# Minibinder mutations against an addiction module component

The target was an addiction module component from Pseudomonadota: MSVSFDYDKALENPALAFDTPEAVLSQAGLSDAQKIEILRRWLFDATEIADAEAEGMEADRPLLERRVALALESLTNGNDVEPA

The starting minibinder was: SEEEERKERKLRFYLRQLLMLEKELKEDPSDPEKILKQALIYTEKYFKINPKNKDKIKKIINRIFEILDKNPELKARAKKYADLLAKLIKANSQ

The predicted pose of the binder on its target:
């Protein structure tokens, strides 16, 4: 059984395509460059959420942003991990 | 402006990552060298934007140094990047 992975759809909405940012790292059929682009899109989304919640919210919401950042750090050796 | 909004978004992001790195160093310091390397990188990026207010980042970094001071094994393992980070903070205390 062959399942073709839809990179463009995952890039458009990473949270629908993957349960966790770590799952992107282990996805078969993606190049490192493709993984980086998916995680960069996800980081943008997570940063928007974290910024919207910055008004006195000290919940675990920055945890998603940190998980995405950690995945990007591992692929880029810590370089260029920042929102667009 | 859009450029200043992008810069402010980056500054907030770097500070949040530094807070999480401090937490990781306190709670799960299995790789303190990697933690300090990443703290250095985010701090470098923060100062490159050259924000007016440097108090928050200095307080976070000082707390990271306090953790290392209390844990000589961690300090020894992270020494290279801790020393570079200390130099960077000193250079930006003018």
């Amino acid at each position: 059984m062959s399942v073709s992975f839809d990179y463009d759809k995952a890039l458009e909405n990473p949270a629908l395509a993957f349960d966790t940012p770590e799952a992107v790292l282990s996805q078969a059929g993606l190049s490192d460059a493709q993984k980086i682009e998916i995680l960069r899109r996800w980081l943008f989304d997570a940063t928007e959420i974290a910024d919207a919640e910055a008004e006195g919210m000290e919940a675990d919401r920055p945890l998603l942003e940190r998980r995405v950042a950690l995945a990007l750090e591992s692929l880029t050796n810590g370089n260029d991990v920042e929102p667009a | 402006s859009e450029e200043e909004e992008r810069k402010e978004r980056k500054l907030r992001f770097y500070l949040r990552q530094l807070l999480m790195l401090e937490k990781e160093l306190k709670e799960d310091p299995s790789d303190p060298e990697k933690i300090l390397k990443q703290a250095l990188i985010y701090t470098e990026k923060y100062f490159k934007i050259n924000p007016k207010n440097k108090d928050k980042i200095k307080k976070i970094i000082n707390r990271i140094f306090e953790i290392l001071d209390k844990n000589p094994e961690l300090k020894a393992r992270a020494k290279k990047y801790a020393d570079l980070l200390a130099k960077l903070i000193k250079a930006n205390s003018q």

All structures and binding outcomes here were predicted by computer, not measured.

## Around the target's acidic tail

The first candidate carried R6K+K45E. Binder R6 only grazed target A84, while binder K45 formed salt bridges with target D80 and E82. The predicted effect was negative. K6 made no lasting contact, and E45 brought a negative charge close to E82, probably replacing attraction with repulsion. Binder R9 also lost its contacts with target T47, P83 and A84.

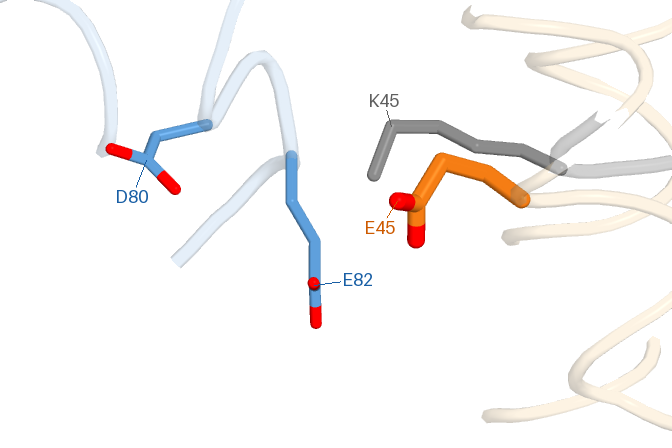
K45E beside target D80 and E82, with the old side chain in gray, the new one in orange and target residues in blue. In every panel, a dashed line is a polar contact in that particular model; only those that persist from model to model count as bonds in the text.

The starting design, still the current lead, next received K10N+K37T. Binder K10 packed against target E82 and P83 and paired with E82's charge, while binder K37 hydrogen-bonded to target N77. This pair had a negative predicted effect. N10 still touched E82 and hydrogen-bonded to the backbone of target A84, but T37 made no stable contact, and the K45 bridge to target D80 disappeared. Removing positive charge near an acidic stretch may have been the cost.

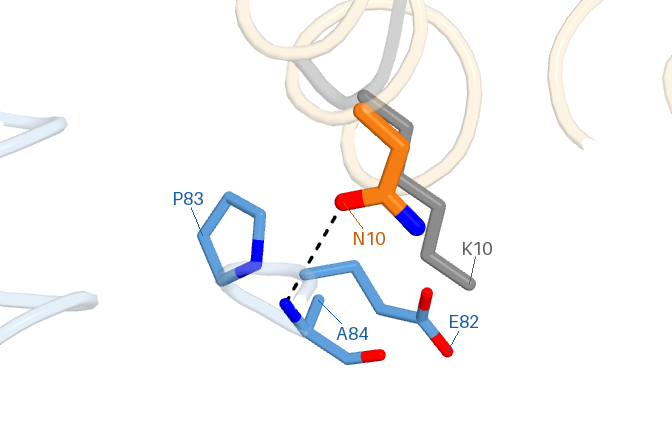
K10N with target E82, P83 and A84.

K10R+F13H+I41E altered the same lysine, along with binder I41, which rested on target G78, and binder F13, which nestled among target L43, E65, A69, V81, E82 and P83. The predicted effect was strongly negative, and no reliable complex emerged. A polar ring in a largely nonpolar pocket and an added acid near the acidic tail were both plausible causes.

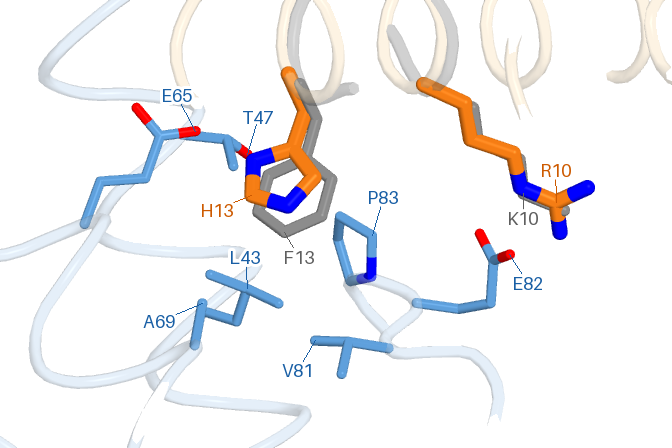
F13H and K10R with target L43, T47, E65, A69, V81, E82 and P83.

## Outside the contact surface

K23S shortened a first-helix residue of the binder that had no regular contact with the target. Its predicted effect was negative. S23 made no contact either. Elsewhere, binder Q38 gained hydrogen bonds to target R66 and E73, while the salt bridges from binder K10 to target E82 and from binder K45 to target D80 were lost. Any influence was presumably indirect.

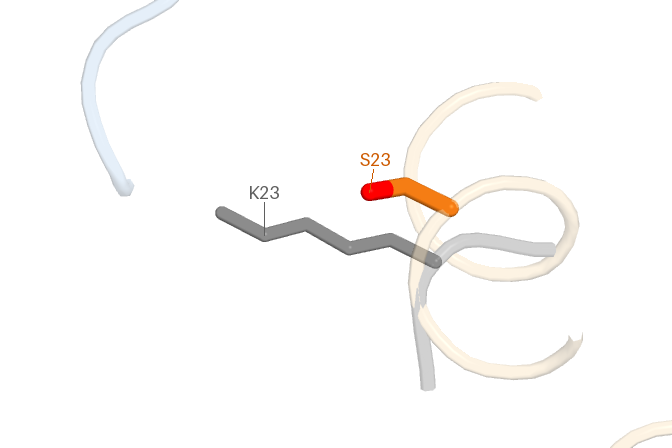
K23S, with no target residue near enough to draw.

K59R exchanged one positive side chain for another in the binder's third helix, clear of the target. The effect on predicted binding was negative. R59 also stayed out of contact, so the interface offered no explanation.

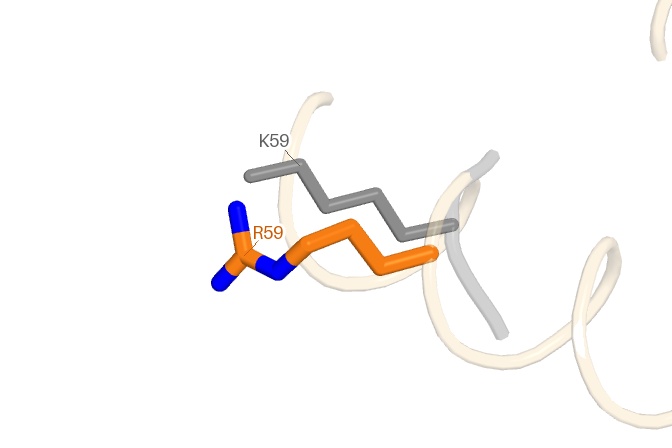
K59R, with no target residue in drawing range.

## The first helix and its pocket

K10M+E24Q neutralized the binder lysine paired with target E82 and the binder glutamate paired with target R66. A large negative effect was predicted, and the candidate could not be placed with confidence. Both replacements kept a similar length but could not form salt bridges, so the binder may have lost an anchor at each end of its contact surface.

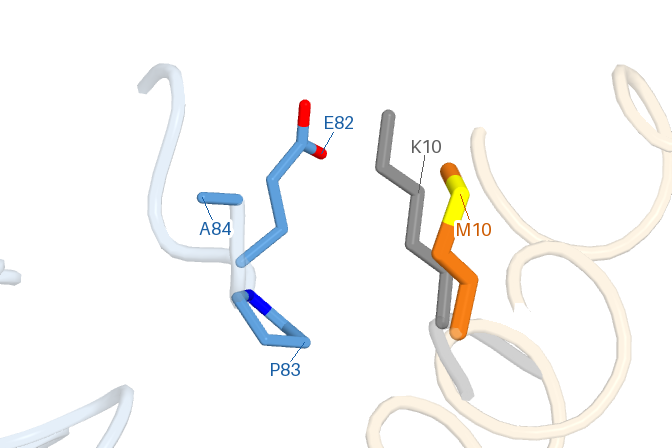
K10M laid onto the earlier design's pose, with target E82, P83 and A84.

F13H was then tried alone, changing the binder ring that lay between target L43, A69, V81 and their neighbours. The predicted effect was sharply negative, with no dependable pose. Histidine is aromatic, but smaller and more polar than phenylalanine, and probably suited this pocket poorly. This mutation alone could have accounted for the earlier K10R+F13H+I41E result.

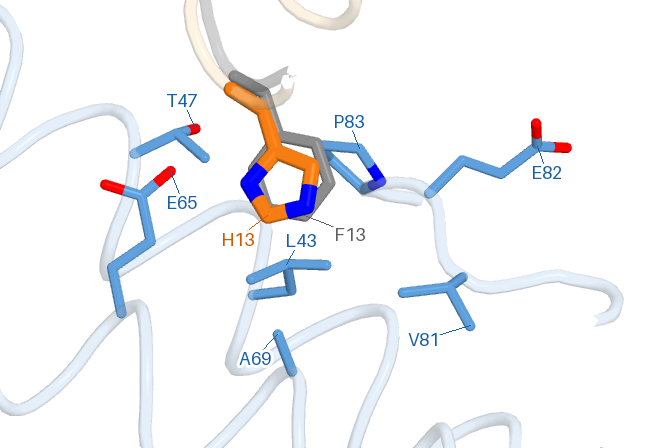
F13H among target L43, T47, E65, A69, V81, E82 and P83.

## The second helix against the tail

K45E on its own reversed the binder charge that bridged target D80 and E82. The predicted effect came out negative. E45 held no lasting contact, and binder R9 and K10 lost some of their packing on the tail. Losing those salt bridges was the likely cause, and R6K had evidently not been needed for the first candidate's decline.

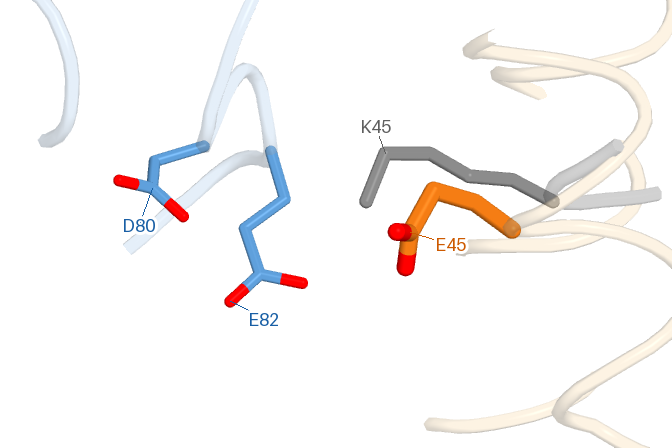
K45E near target D80 and E82.

I41V trimmed a carbon from the binder side chain resting on target G78. The prediction was for a negative effect. V41 scarcely reached G78, although binder R16 gained packing on target E65. Glycine has no side chain to meet a partner halfway, so the longer isoleucine probably covered it better.

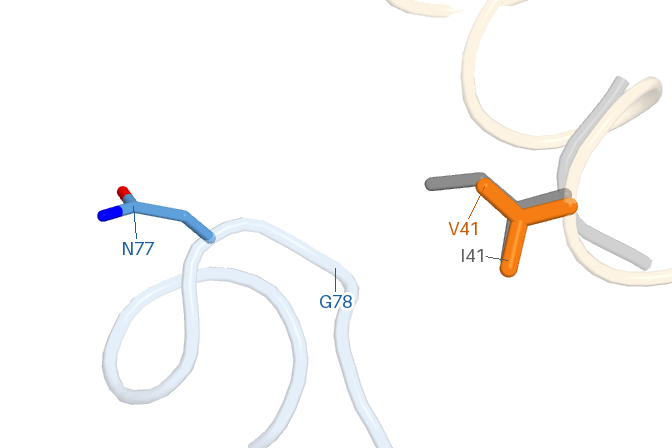
I41V beside target N77 and G78.

## Across both contact helices

R16K+Q38R+K45H came next. Binder R16 packed on target A50 and bridged D51 and E65. Binder Q38 lay against target E73 and hydrogen-bonded to the G78 backbone, while binder K45 paired with the tail's acids. The predicted effect was heavily negative, leaving no trustworthy pose. Lysine lacks arginine's broad charged group, and histidine is mostly neutral, so both sets of salt bridges may have suffered. Q38R's share was unknown.

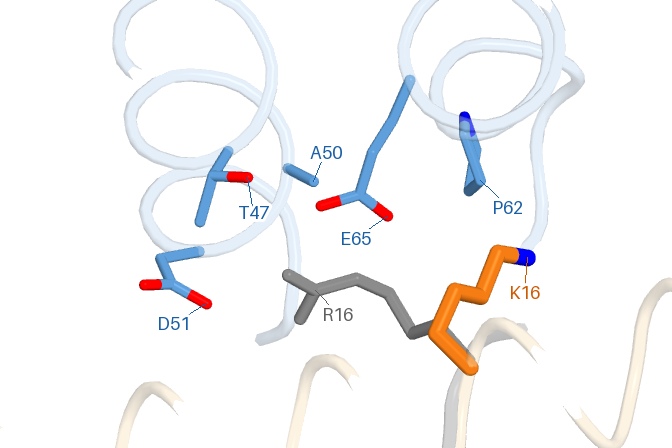
R16K laid onto the earlier design's pose, with target T47, A50, D51, P62 and E65.

K10W+M20F+K23S changed the binder lysine on target E82 and P83, the methionine packed against target R66, and the noncontacting K23. The predicted effect was positive, and this candidate became the current lead. W10 gave up the salt bridge but packed on E82 and P83 and hydrogen-bonded to the P83 backbone. F20 spread across target P62, L63 and R66. Binder R9 shifted from the tail toward target F44, and binder R12 and R16 gained packing on target D51 and E65, respectively.

Aromatic rings pack well against proline and the flat end of arginine. Since K23S alone had been unfavorable, the new rings were the likelier source of the gain, though neither was tested alone.

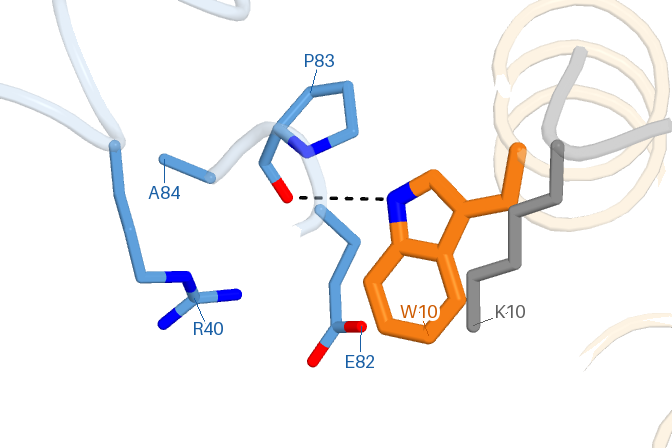
K10W with target R40, E82, P83 and A84.

The new lead received F20V+L21R, replacing that binder phenylalanine on target P62, L63 and R66 and a leucine that now only brushed R66. The predicted effect was strongly negative, and the binding arrangement became uncertain. Valine probably covered too little of the patch, while R21 may have been repelled by target R66.

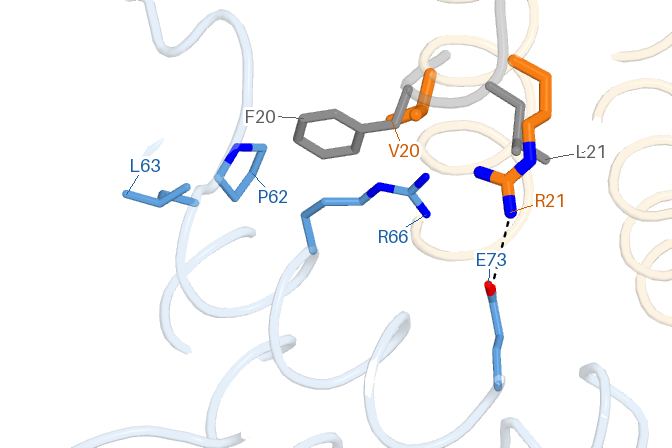
F20V and L21R with target P62, L63, R66 and E73.

Q38I made a polar binder residue hydrophobic where it packed on target E73 and G78 and hydrogen-bonded to the G78 backbone. The predicted effect was neutral, so the current lead kept Q38. I38 retained only the E73 packing, while binder K45 gained packing on target E82 and binder F13 lost it. The hydrogen bond to G78 seemed dispensable here.

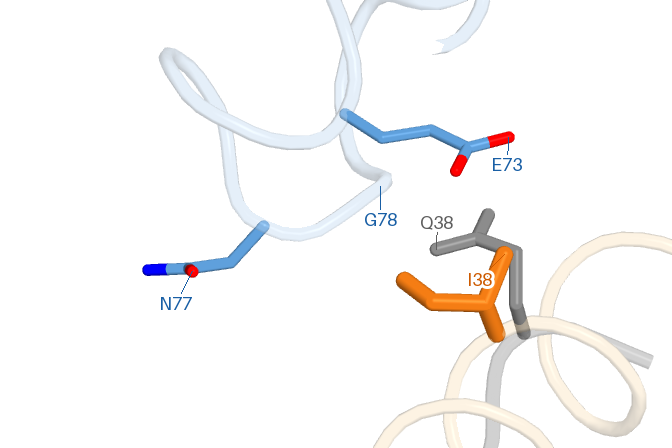
Q38I beside target E73, N77 and G78.

## The margins of the interface

L40Y+N50A changed a residue in the binder's second helix and one in the following loop, neither in regular contact with the target. A positive effect was predicted, and both mutations joined the current lead. Y40 and A50 stayed off the target too, so contacts did not explain the gain. An effect on the binder's own fold was possible.

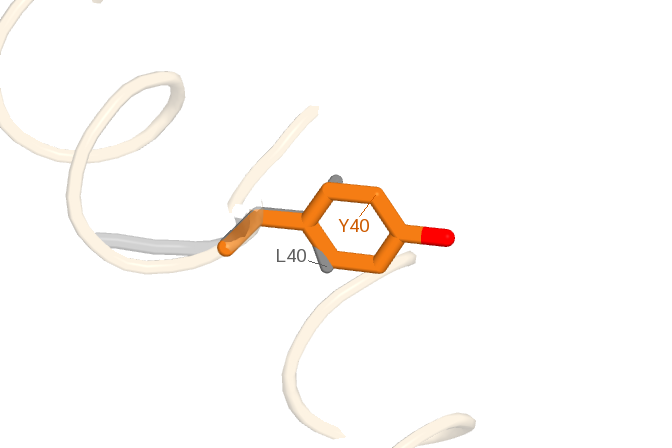
L40Y, with no target residue close enough to show.

F20Y+S23Y added a hydroxyl to the binder ring, which in this lead lay on target R61 and R66, and enlarged the noncontacting serine. The predicted effect was negative by a wide margin. Y20 packed on target L63 and R66 and hydrogen-bonded to E65, while Y23 just grazed target A59. Binder L21 and K37 regained contacts, but Q38 lost its bond to target G78. The contacts did not clearly explain so large a drop, though burying a hydroxyl can cost more than its hydrogen bond returns.

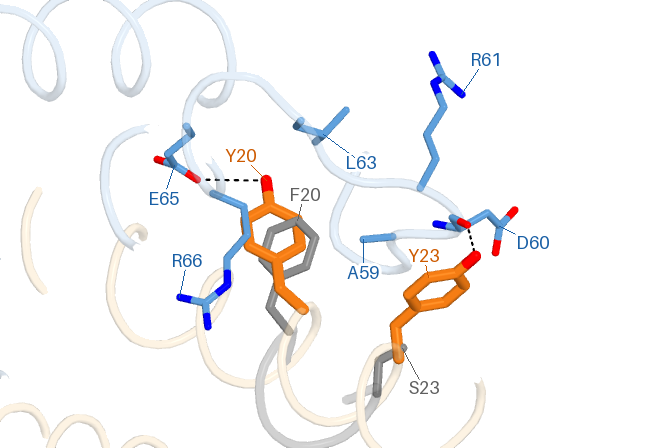
F20Y and S23Y with target A59, D60, R61, L63, E65 and R66.

W10K+I41K+K45E altered three binder residues facing the target's tail: W10 on E82 and P83, I41 now lightly touching G78 and N79, and K45 bridging D80 and E82. Together they had a large negative predicted effect. K10 recovered its E82 salt bridge but lacked tryptophan's hold on P83, K41 remained marginal, and E45 sat near the like-charged E82. Packing by binder R12, R16 and Q38 also thinned. Charge reversal at position 45 probably contributed again, perhaps compounded by losing the ring.

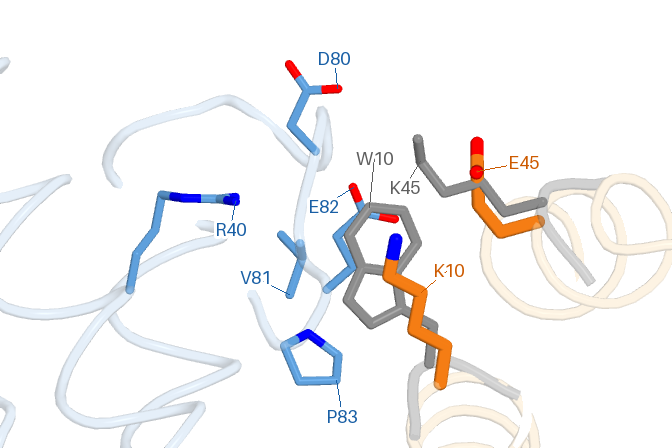
W10K and K45E with target R40, D80, V81, E82 and P83.

L19Q put a polar side chain at a first-helix position of the binder that had no persistent target contact. Its predicted effect was positive, and it was carried into the current lead. Q19 made no persistent contact either, leaving the gain unexplained by the interface. Glutamine may simply have suited a partly exposed position better.

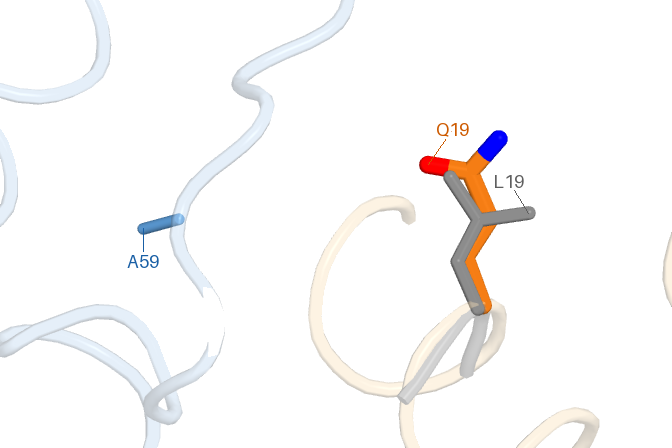
L19Q near target A59.

## The target's N77 to E82 stretch

K37M+Q38V+I41V changed the face of the binder's second helix. K37 skimmed target N77, Q38 held target E73 and G78, and I41 brushed target G78 and N79. The predicted effect was severely negative, with no credible pose. I41V had already been unfavorable alone, and because isoleucine had been tolerated at position 38, lost polarity there was an unlikely explanation. Two short valines, which also favor helices poorly, may have left this face underpacked.

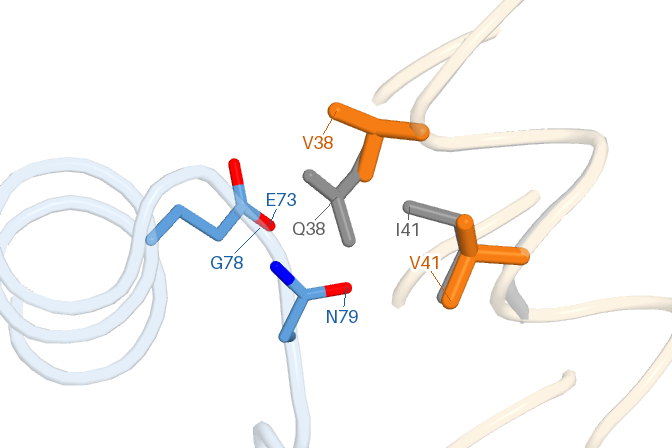
Q38V and I41V laid onto the earlier design's pose, with target E73, G78 and N79.

K45R kept the positive charge of the binder residue bridging target D80 and E82. The predicted effect was strongly negative. R45 only skimmed target G78 through E82, without the salt bridges. Binder W10 and Y14 lost their hydrogen bonds to target P83 and E82, respectively, and binder F13 traded packing on E82 for target T47. The bulkier arginine apparently unsettled the tail, suggesting that shape mattered as well as charge.

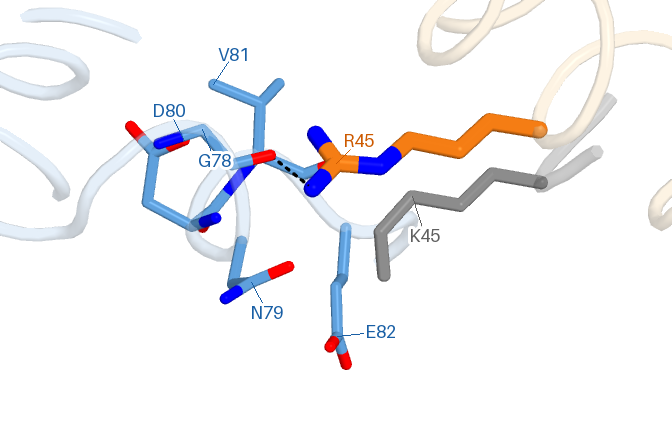
K45R alongside target G78, N79, D80, V81 and E82.

## What the target wants from a binder

The best design carried K10W+L19Q+M20F+K23S+L40Y+N50A. Its modelled interface was confident, and its predicted binding was far better than the start's.

Its sequence was: SEEEERKERWLRFYLRQLQFLESELKEDPSDPEKILKQAYIYTEKYFKIAPKNKDKIKKIINRIFEILDKNPELKARAKKYADLLAKLIKANSQ

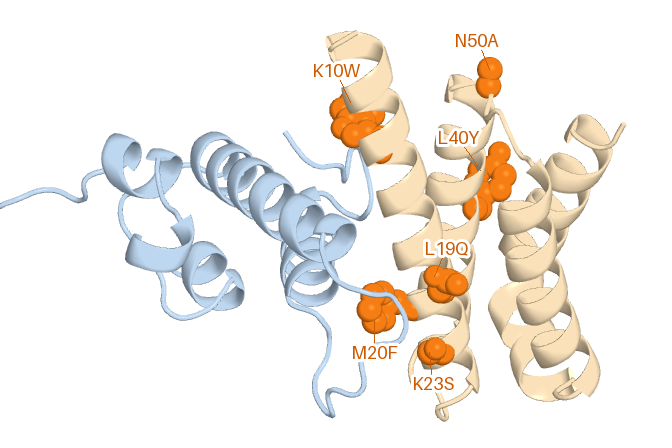
The final complex, with the target in pale blue, the binder in pale orange and side chains that differ from the start as orange spheres.

The predictions favored a hydrophobic aromatic ring at binder position 13, set among target L43, A69, V81 and P83. They also favored the combination containing W10 against target P83 and F20 across target L63 and R66. At binder position 45 they preferred lysine, paired with target D80 and E82, and at position 41 isoleucine over valine.

A polar network completed the modelled interface. Binder R12 and R16 paired with target D51, R16 also with E65, and E24 with R66. Binder Q17 hydrogen-bonded to target E65 and R66, Y14 to E82, and Y42 to E73, while binder R9 packed on target F44 and T47. None of these was tested singly. Binder position 38 accepted glutamine or isoleucine, and the gains involving positions 19, 40 and 50 came without direct contact.

The predictions argued against histidine at binder position 13, glutamate or arginine at 45, and shortening the second helix's contact residues. Valine and tyrosine at position 20 also fared poorly, though only alongside other mutations. Overall, they favored well-fitted aromatic rings surrounded by charges that complemented the target's in both sign and shape.